The target is the iron-sulfur cluster assembly protein CyaY from Neisseriales.

Target sequence: MTESEFLNLTDGIFSRIEAAIDDAGTDADYLTNGNVLEIEFDNGSKIVVNRHTANQELWIAAKSGGYHFARSGEQWIAARDGAEFFSTLSAAIRDASGEDFQLEA

Starting minibinder sequence: STEERRRREAAEQAMRDHLADFREVISVVGATARRKGGLDVDVVKVIYASAAEFVEEAAARGEGVAELRDRVLREMKRIKDELIAEFQ

Computed backbone of the complex, before any changes:
């Protein structure tokens, strides 16, 4: 995948995350600046989603740990255990917010 | 050998690219923290640990890169420590 294709694809992913937070009414703010999407919850905790251009991966940093995902077909999959990016992020947002949340793949 | 040199140069570039990505993430997180008056220290530590892991993995793919690896890791640690200290 070219760098341009990666950036375009992940721009769309960031937009989908932002829209999902808005649509669910989750008690969280978000801010995207370049390769970094910050999600901040009322209790001051954060989830950071960023794209690593060096290895063309998506990454989630949450209190529970760091998770990274490579493009595999039409999914973003963690090499460690096969976890899917949107499911992993949804779980992190549920844990941080204490609210139900589901981000569709 | 030519192949050995190519692997070394690729590992060096990958480590520099990981440092650049780390600088960008910490810069963004830091700017937000300064504006809002608070830092999530746990997340910063996770960001650092993951970036260090990427650097170690990149270094493992080349030979003769230990000096650069150590300099990059030291710089990442310095950047992480300085941001955390700013909010203490």
């Amino acid at each position: 995948m070219t760098e341009s294709e990666f950036l375009n694809l992940t721009d769309g992913i960031f937009s989908r995350i932002e829209a999902a937070i808005d649509d669910a009414g989750t008690d969280a703010d978000y801010l995207t600046n370049g390769n970094v999407l910050e999600i901040e919850f009322d209790n001051g905790s954060k989830i950071v989603v960023n794209r690593h251009t060096a290895n063309q991966e998506l990454w989630i940093a949450a209190k529970s740990g760091g998770y990274h995902f490579a493009r595999s077909g039409e999914q973003w999959i963690a090499a460690r255990d096969g976890a899917e990016f949107f499911s992993t992020l949804s779980a992190a947002i549920r844990d941080a917010s204490g609210e139900d949340f589901q981000l569709e793949a | 050998s030519t192949e050995e040199r190519r692997r070394r140069e690729a590992a060096e570039q990958a480590m520099r690219d990981h440092l650049a990505d780390f600088r960008e993430v910490i810069s963004v997180v830091g700017a937000t923290a300064r504006r809002k008056g608070g830092l999530d220290v746990d997340v910063v530590k996770v960001i650092y640990a993951s970036a260090a892991e990427f650097v170690e993995e990149a270094a493992a793919r080349g030979e003769g890169v230990a000096e650069l690896r150590d300099r990059v890791l030291r710089e990442m640690k310095r950047i992480k420590d300085e941001l955390i200290a700013e909010f203490q």

Nothing here rests on a binding measurement; all structures and effects are predicted.

According to the prediction, the Asp21Trp mutant binds the target better than the starting design. Asp21, in the binder's first helix, only grazes target His52, Thr53 and Ala54. The tryptophan hydrogen-bonds to target Asn50 and rests against Asn50, His52 and Trp59. Elsewhere, binder His18 gains a hydrogen bond to target His52, and binder Ile47 and Phe54 meet target Ala61 and Trp59, respectively. The gain could come from the new contacts, from removing a negative charge, or from both. This mutant becomes the parent, the design on which further mutations are made.

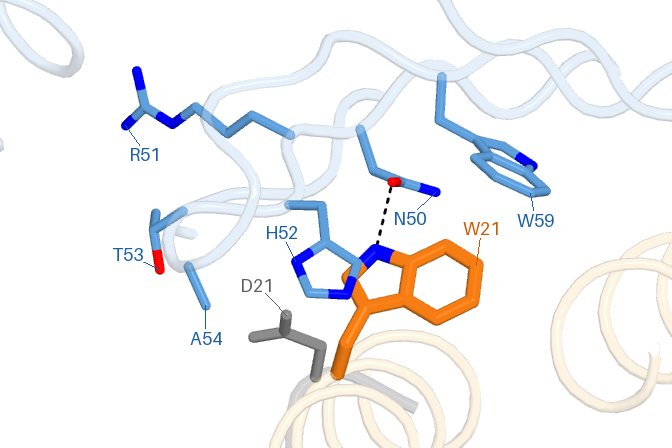
Asp21Trp, with the old side chain in gray, the new one in orange, and target residues including Asn50, His52 and Trp59 in blue. Only one of the repeated predictions is pictured each time, with dashes for its possible hydrogen bonds; only those that persist from model to model count as bonds in the text.

Glu24Gln is predicted to make the binder no better or worse at holding the target. In the first helix, Glu24 lies against Asn35 of a target loop and hydrogen-bonds to it, and glutamine does the same. The contact seems to depend on a polar group within reach, with the charge adding little. The parent keeps Glu24.

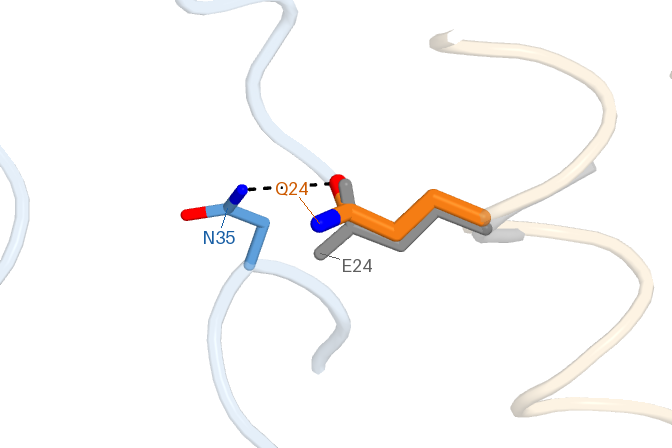
The binder's Glu24Gln mutation beside target Asn35.

For Val29His, the computed binding verdict is much worsened. Val29, in the first helix, has only marginal contact with Glu38, Lys46 and Val48 on the target's strands. Histidine adds a hydrogen bond to Glu38, but the interface shifts elsewhere. Binder Trp21 trades its hydrogen bond to target Asn50 for one to the Arg51 backbone, binder Phe54 leaves target His68 for Asn55, and binder His18 meets target Trp59. The ring may be too bulky for the helix to sit as before. Val29 stays.

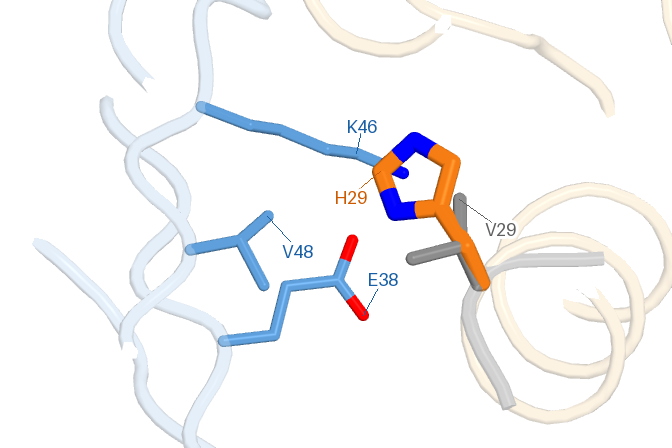
Val29His in the binder, with target Glu38, Lys46 and Val48.

In the presence of Asp17Tyr, predicted binding appears greatly diminished. Asp17, in the first helix, touches Ala54 in a target helix. Tyrosine keeps that contact, reaches target His52 and hydrogen-bonds to the backbone of Thr53 and Ala54. These added contacts do not explain the loss, and they show that touching more of the target need not improve a design. The parent is unchanged.

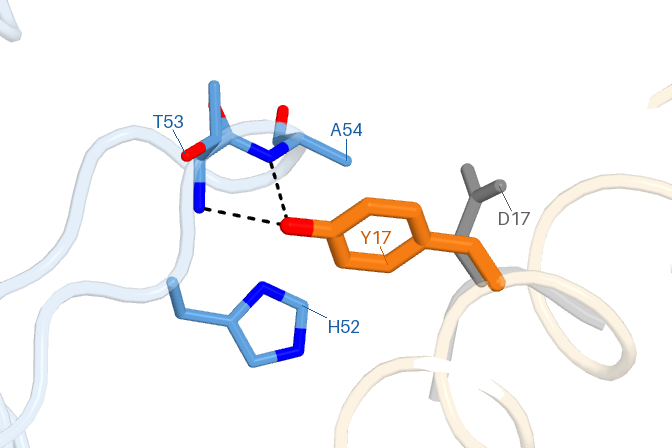
Asp17Tyr near His52, Thr53 and Ala54 of the target.

Our calculations indicate that Ser50Trp disfavors complex formation relative to the parent. Ser50, in the binder's second helix, sits against Trp59 on a target strand. The new indole also touches Trp59, extends to target Gly66 and Arg80, and hydrogen-bonds to the Gly66 backbone. Fitting a large, rigid ring in place of a small hydroxyl may cost more than these contacts return. Ser50 is retained.

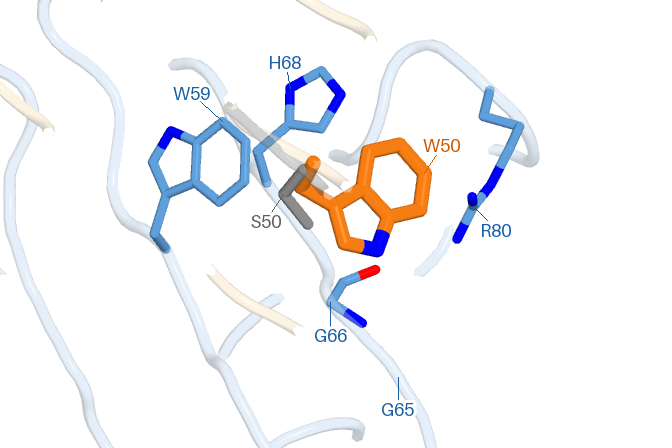
Ser50Trp among target residues including Trp59, Gly66 and Arg80.

According to the prediction, the Trp21Gln mutant binds the target about as well as the parent. Glutamine stays against target His52 but gives up the tryptophan's contacts with Asn50 and Trp59, and its hydrogen bond goes to the target's Arg51 backbone. Since a neutral amide can stand in for the indole, the earlier gain may owe more to replacing aspartate with an uncharged hydrogen-bonding group than to aromatic bulk. The parent keeps Trp21.

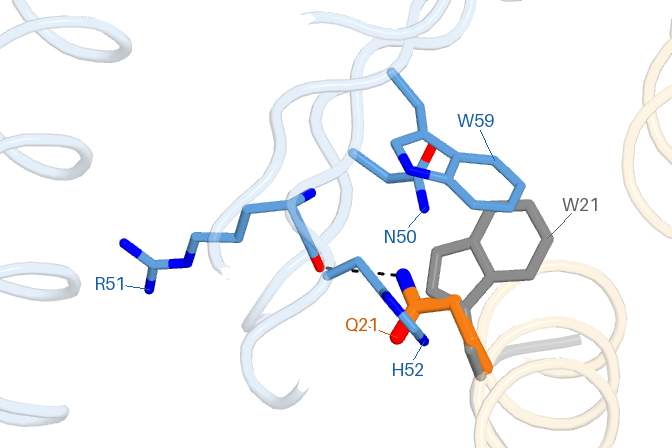
Trp21Gln with target Asn50, Arg51, His52 and Trp59.

Asp17Phe is predicted to make the binder far worse at holding the target. Phenylalanine adds target His52 to the aspartate's contact with Ala54, while binder Glu24, farther along the helix, loses its close fit against target Asn35. Tyrosine fares similarly, which suggests that the trouble lies in the ring or in the loss of aspartate, and not in the tyrosine hydroxyl. The mutation is dropped.

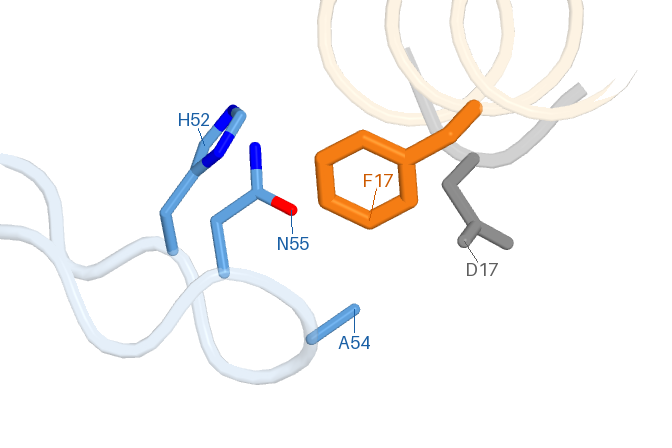
Asp17Phe alongside target His52, Ala54 and Asn55.

For Val29Arg, the predicted verdict on binding is sharply worsened. Valine sits at the limit of contact with target Glu38, Lys46 and Val48, but the mutant cannot be placed reliably on the target, so there are no new contacts to interpret. Arginine could in principle pair with Glu38, though it would also bring a positive charge near Lys46. Together with the histidine result, this suggests limited room for a larger polar side chain. Val29 remains.

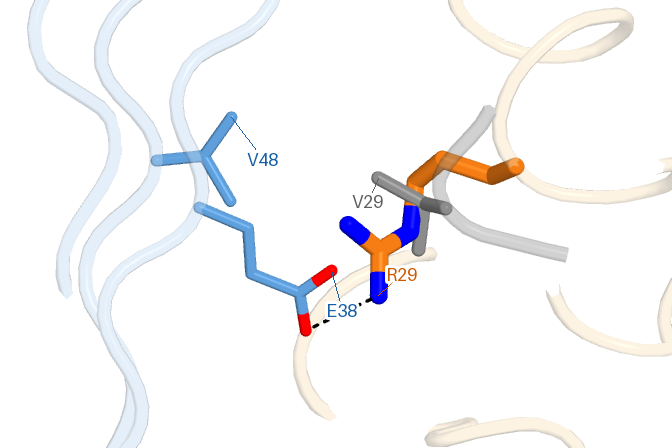
Val29Arg shown with Glu38 and Val48 of the target.

With Ser50Leu present, modelled binding appears unaffected. Leucine keeps the serine's contact with target Trp59 and adds Gly66 and Tyr67. Binder His18 also meets target Trp59, binder Val43 meets target Ala61, and binder Trp21 hydrogen-bonds to the target's Arg51 backbone. The site seems able to accommodate a medium-sized aliphatic side chain, but the extra contacts bring no net benefit, and the parent keeps serine.

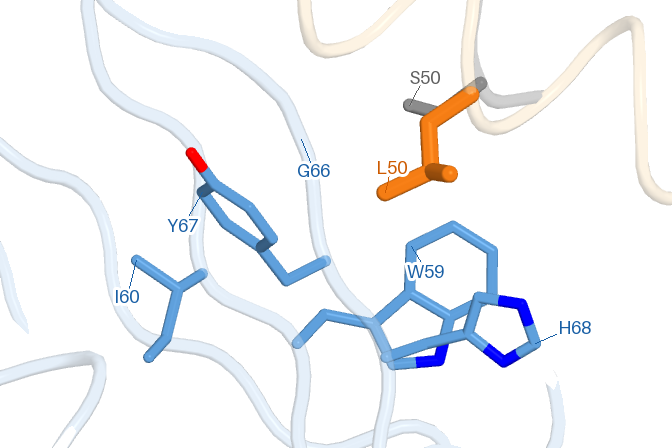
Ser50Leu with target residues including Trp59, Gly66 and Tyr67.

The calculations indicate that Ser50Tyr makes complex formation less favorable. Where serine touches only target Trp59, tyrosine also lies against Gly66, Tyr67 and Arg80, with hydrogen bonds to Arg80 and the Gly66 backbone. As with tryptophan, a plausible reading is that an aromatic ring crowds this part of the interface even when its polar group finds partners. The mutation is not carried forward.

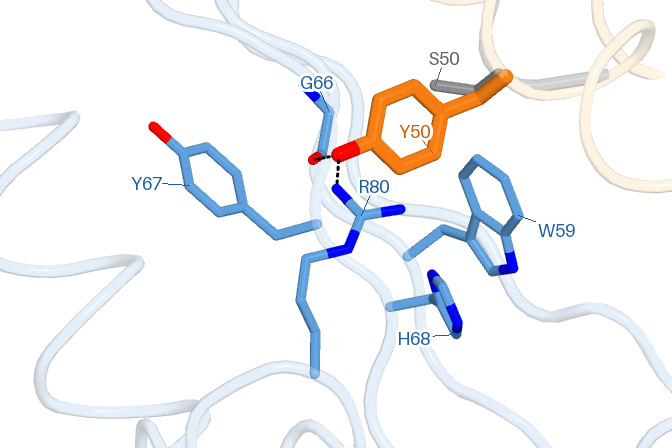
Ser50Tyr amid target Trp59, Gly66, Tyr67, His68 and Arg80.

According to the prediction, the Thr32Ala mutant binds much as the parent does. Thr32, in the first helix, contacts and hydrogen-bonds to target Glu38, which alanine scarcely reaches. Binder His18 and Val29 gain contacts with target Trp59 and Val48, respectively, while binder Val43 and Phe54 lose theirs with target Lys46 and His68. Either the hydrogen bond is worth little, as is common where water competes, or the changes offset one another. Thr32 stays.

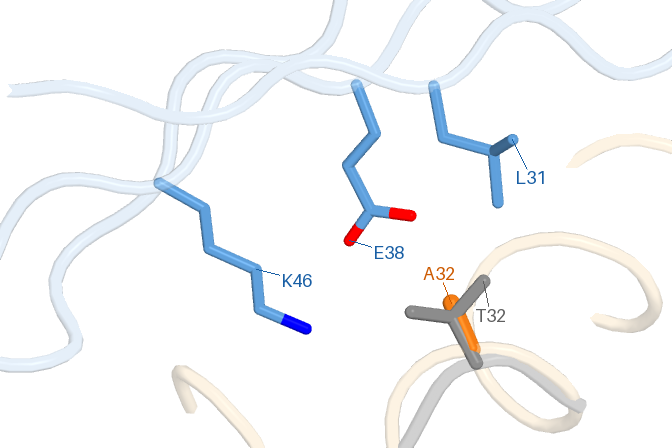
Thr32Ala near target Leu31, Glu38 and Lys46.

His18Arg is predicted to leave the binder much worse at holding the target. His18, in the first helix, lies against target His52 and hydrogen-bonds to it. Arginine loses both interactions and rests on target Trp59. Binder Asp17 also parts from target Ala54, and binder Phe54 from target Trp59 and His68. The pairing of the two histidines probably helps seat both binder helices at this end of the interface, a role that a long, charged side chain seems unable to fill. The parent retains His18.

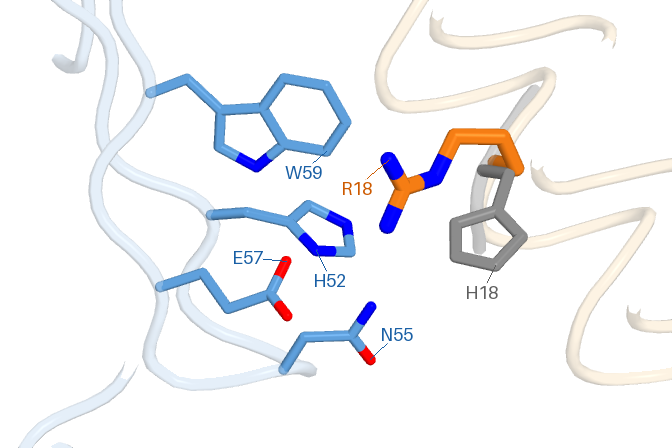
His18Arg with His52, Asn55, Glu57 and Trp59 of the target.

For Ser50Ile, the computed binding verdict is worsened. Isoleucine keeps the contact with target Trp59 and adds Gly66, without the Tyr67 contact that leucine makes. Leucine is the same size and is tolerated, so volume alone cannot be the cause. Isoleucine branches next to the backbone, which may put bulk where the helix approaches the target. Ser50 is kept.

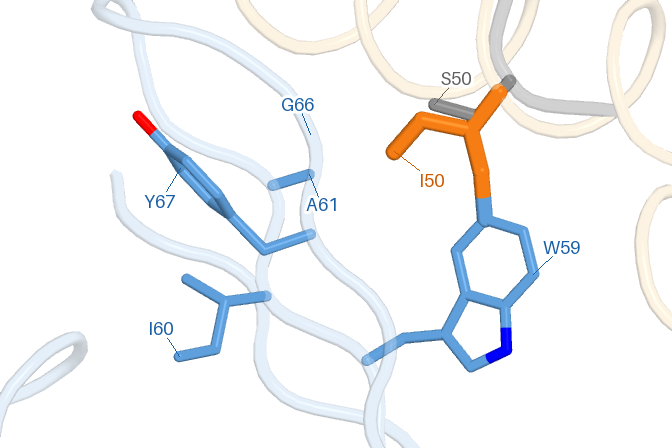
Ser50Ile beside target residues including Trp59, Ala61 and Gly66.

In the presence of Asp17Trp, computed binding appears diminished. Tryptophan touches target Ala54, as aspartate does, and finds no additional partner, while binder Trp21 loses its hydrogen bond to target Asn50. The penalty is smaller than with tyrosine or phenylalanine, so it does not simply follow size, but all three aromatic residues seem poorly suited to this position. The parent stays as it is.

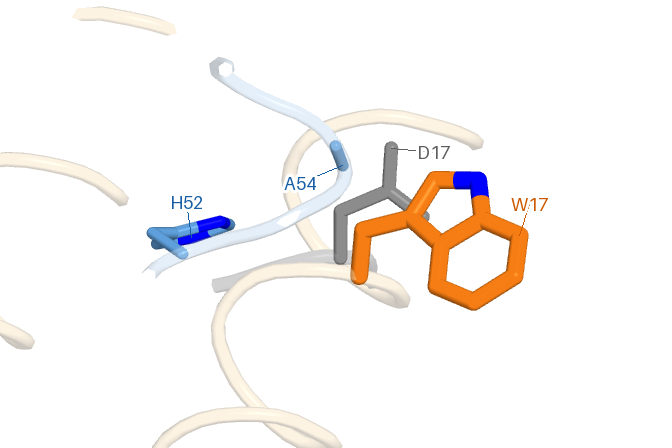
Asp17Trp next to target His52 and Ala54.

Our calculations indicate that Trp21Asn favors complex formation relative to the parent. Asparagine preserves the hydrogen bond to target Asn50 and the contact with His52, while shedding the indole's packing against Asn50 and Trp59. Binder Ser50 also loses its contact with target Trp59. Asparagine is nearly the shape of the original aspartate but is neutral and can donate hydrogen bonds, and unlike the longer glutamine it engages Asn50. A compact, uncharged partner for Asn50 thus seems to suit the site. This mutant becomes the parent.

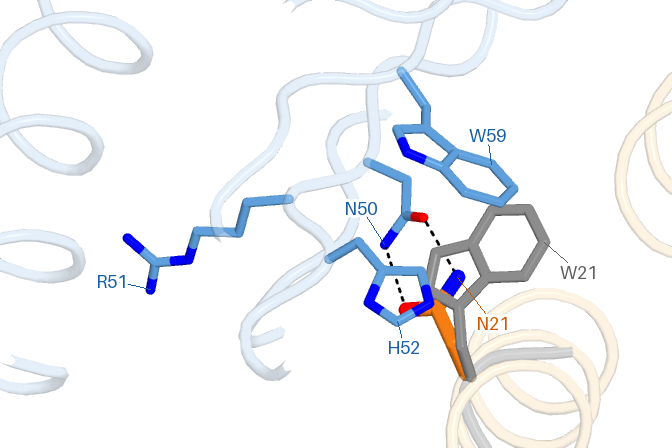
Trp21Asn among target Asn50, Arg51, His52 and Trp59.

According to the prediction, the Val28Ile mutant binds no differently from the new parent. Both side chains reach from the first helix to Asn33 and Val36 on the target's strands. The extra carbon finds no new partner, and valine appears to provide enough nonpolar surface already. Val28 stays.

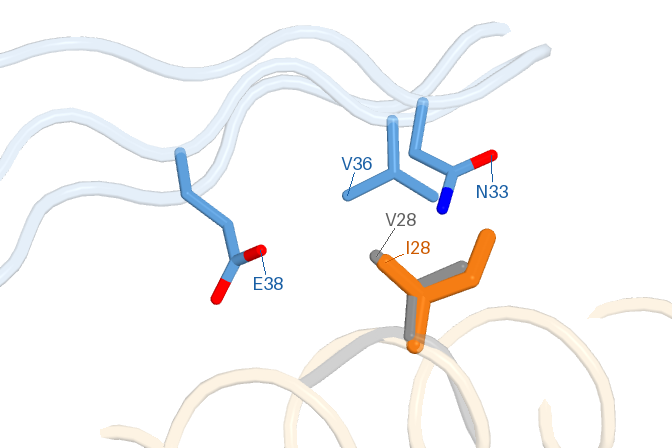
Val28Ile with target Asn33, Val36 and Glu38.

Phe54Ala is predicted to make the binder better at holding the target. Phe54, in the second helix, lies against target Trp59 and His68. Alanine keeps only the Trp59 contact, and binder Ser50, one turn away, gains a hydrogen bond to target His68. Removing the ring may free His68 for that bond or let the helix settle more comfortably, and alanine is also a good helix former. The mutation joins Asn21 in the parent.

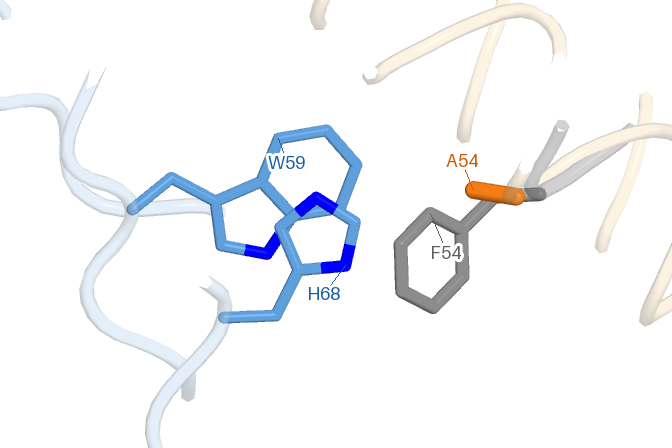
The binder's Phe54Ala mutation beside target Trp59 and His68.

For Ala85Arg, the predicted verdict on binding is steady. The position belongs to the binder's third helix, and neither alanine nor arginine makes a lasting contact with the target, which probably explains why the added length and charge matter so little. The parent keeps Ala85.

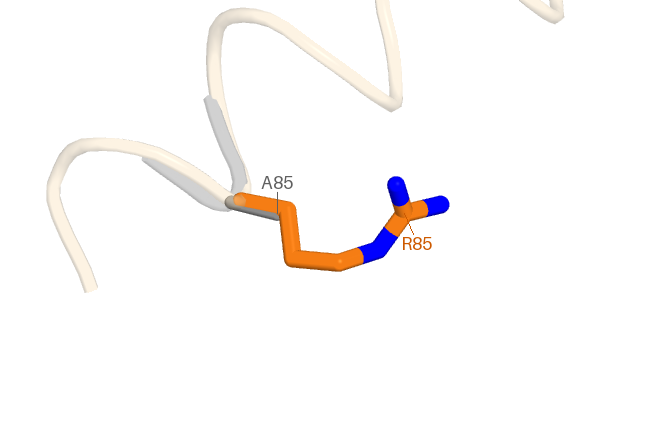
Ala85Arg in the binder, with no target residue near enough to be drawn.

With Asp17Thr present, predicted binding appears unaffected. Threonine touches target Ala54 just as aspartate does. In this parent at least, the negative charge is dispensable, which points to the rings as the likelier problem in the aromatic mutants at this position. Asp17 is retained.

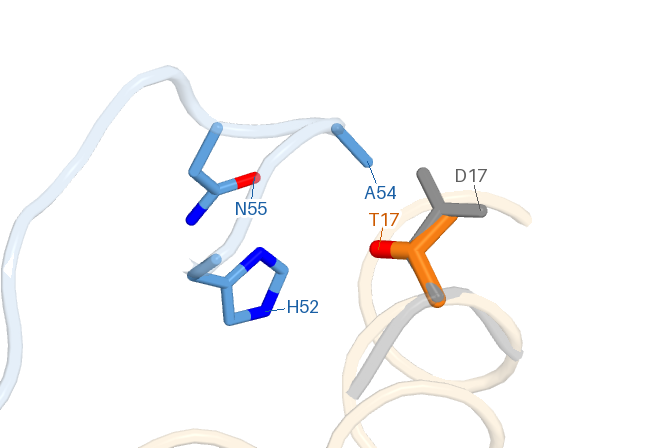
Asp17Thr with His52, Ala54 and Asn55 of the target.

The best design overall is the parent carrying Asp21Asn and Phe54Ala relative to the start. It is predicted to bind far better than the starting design, and its interface is modelled with confidence.

Final sequence: STEERRRREAAEQAMRDHLANFREVISVVGATARRKGGLDVDVVKVIYASAAEAVEEAAARGEGVAELRDRVLREMKRIKDELIAEFQ

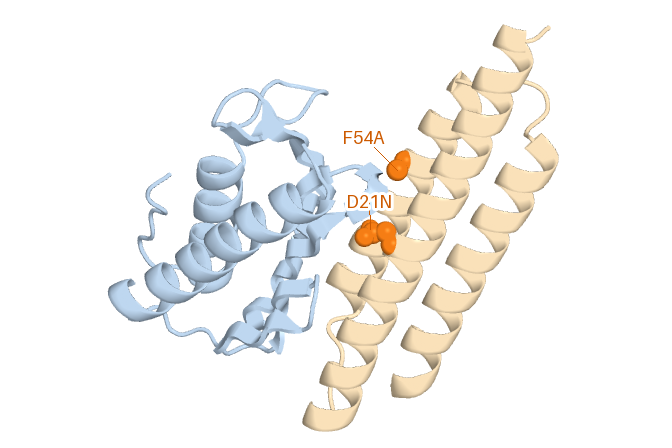
The whole final complex, with the target in pale blue, the binder in pale orange and the side chains that differ from the start as orange spheres.

Against this target, the predictions favor compact side chains and well-placed hydrogen bonds. In the binder's first helix, the clearest preferences are His18, paired with target His52, and a neutral hydrogen-bonding residue at position 21, where asparagine bonded to target Asn50 does best. In the second helix, they favor alanine over phenylalanine at position 54, against target Trp59. Serine suits binder position 50, where it bonds to target His68, and leucine is tolerated there in an earlier parent.

Modest nonpolar residues cover the target's strands in the final model. Binder Val25 meets target Asn50, binder Val28 meets Asn33 and Val36, and binder Val29 meets Val48, while binder Val43, Val46 and Ile47 together cover target Lys46, Val48, Ala61 and Gly65. Of these binder positions only 28 and 29 are varied: the first accepts isoleucine, and the second fares best as valine.

Polar contacts complete the interface. Binder Glu24 and Thr32 bond to target Asn35 and Glu38, though glutamine and alanine, respectively, serve about as well. Binder Asp40 bonds to the target's Lys46 backbone, binder Lys36 forms a salt bridge with target Glu40, and binder Glu53 and Glu57 pair with target Arg80, but no mutant tests what these contribute.

The predictions disfavor aromatic residues at binder position 17, tryptophan, tyrosine or isoleucine at 50, arginine at 18, and histidine or arginine at 29. Several of these add contacts and still weaken predicted binding, so on this surface the fit of a side chain appears to count for more than its reach.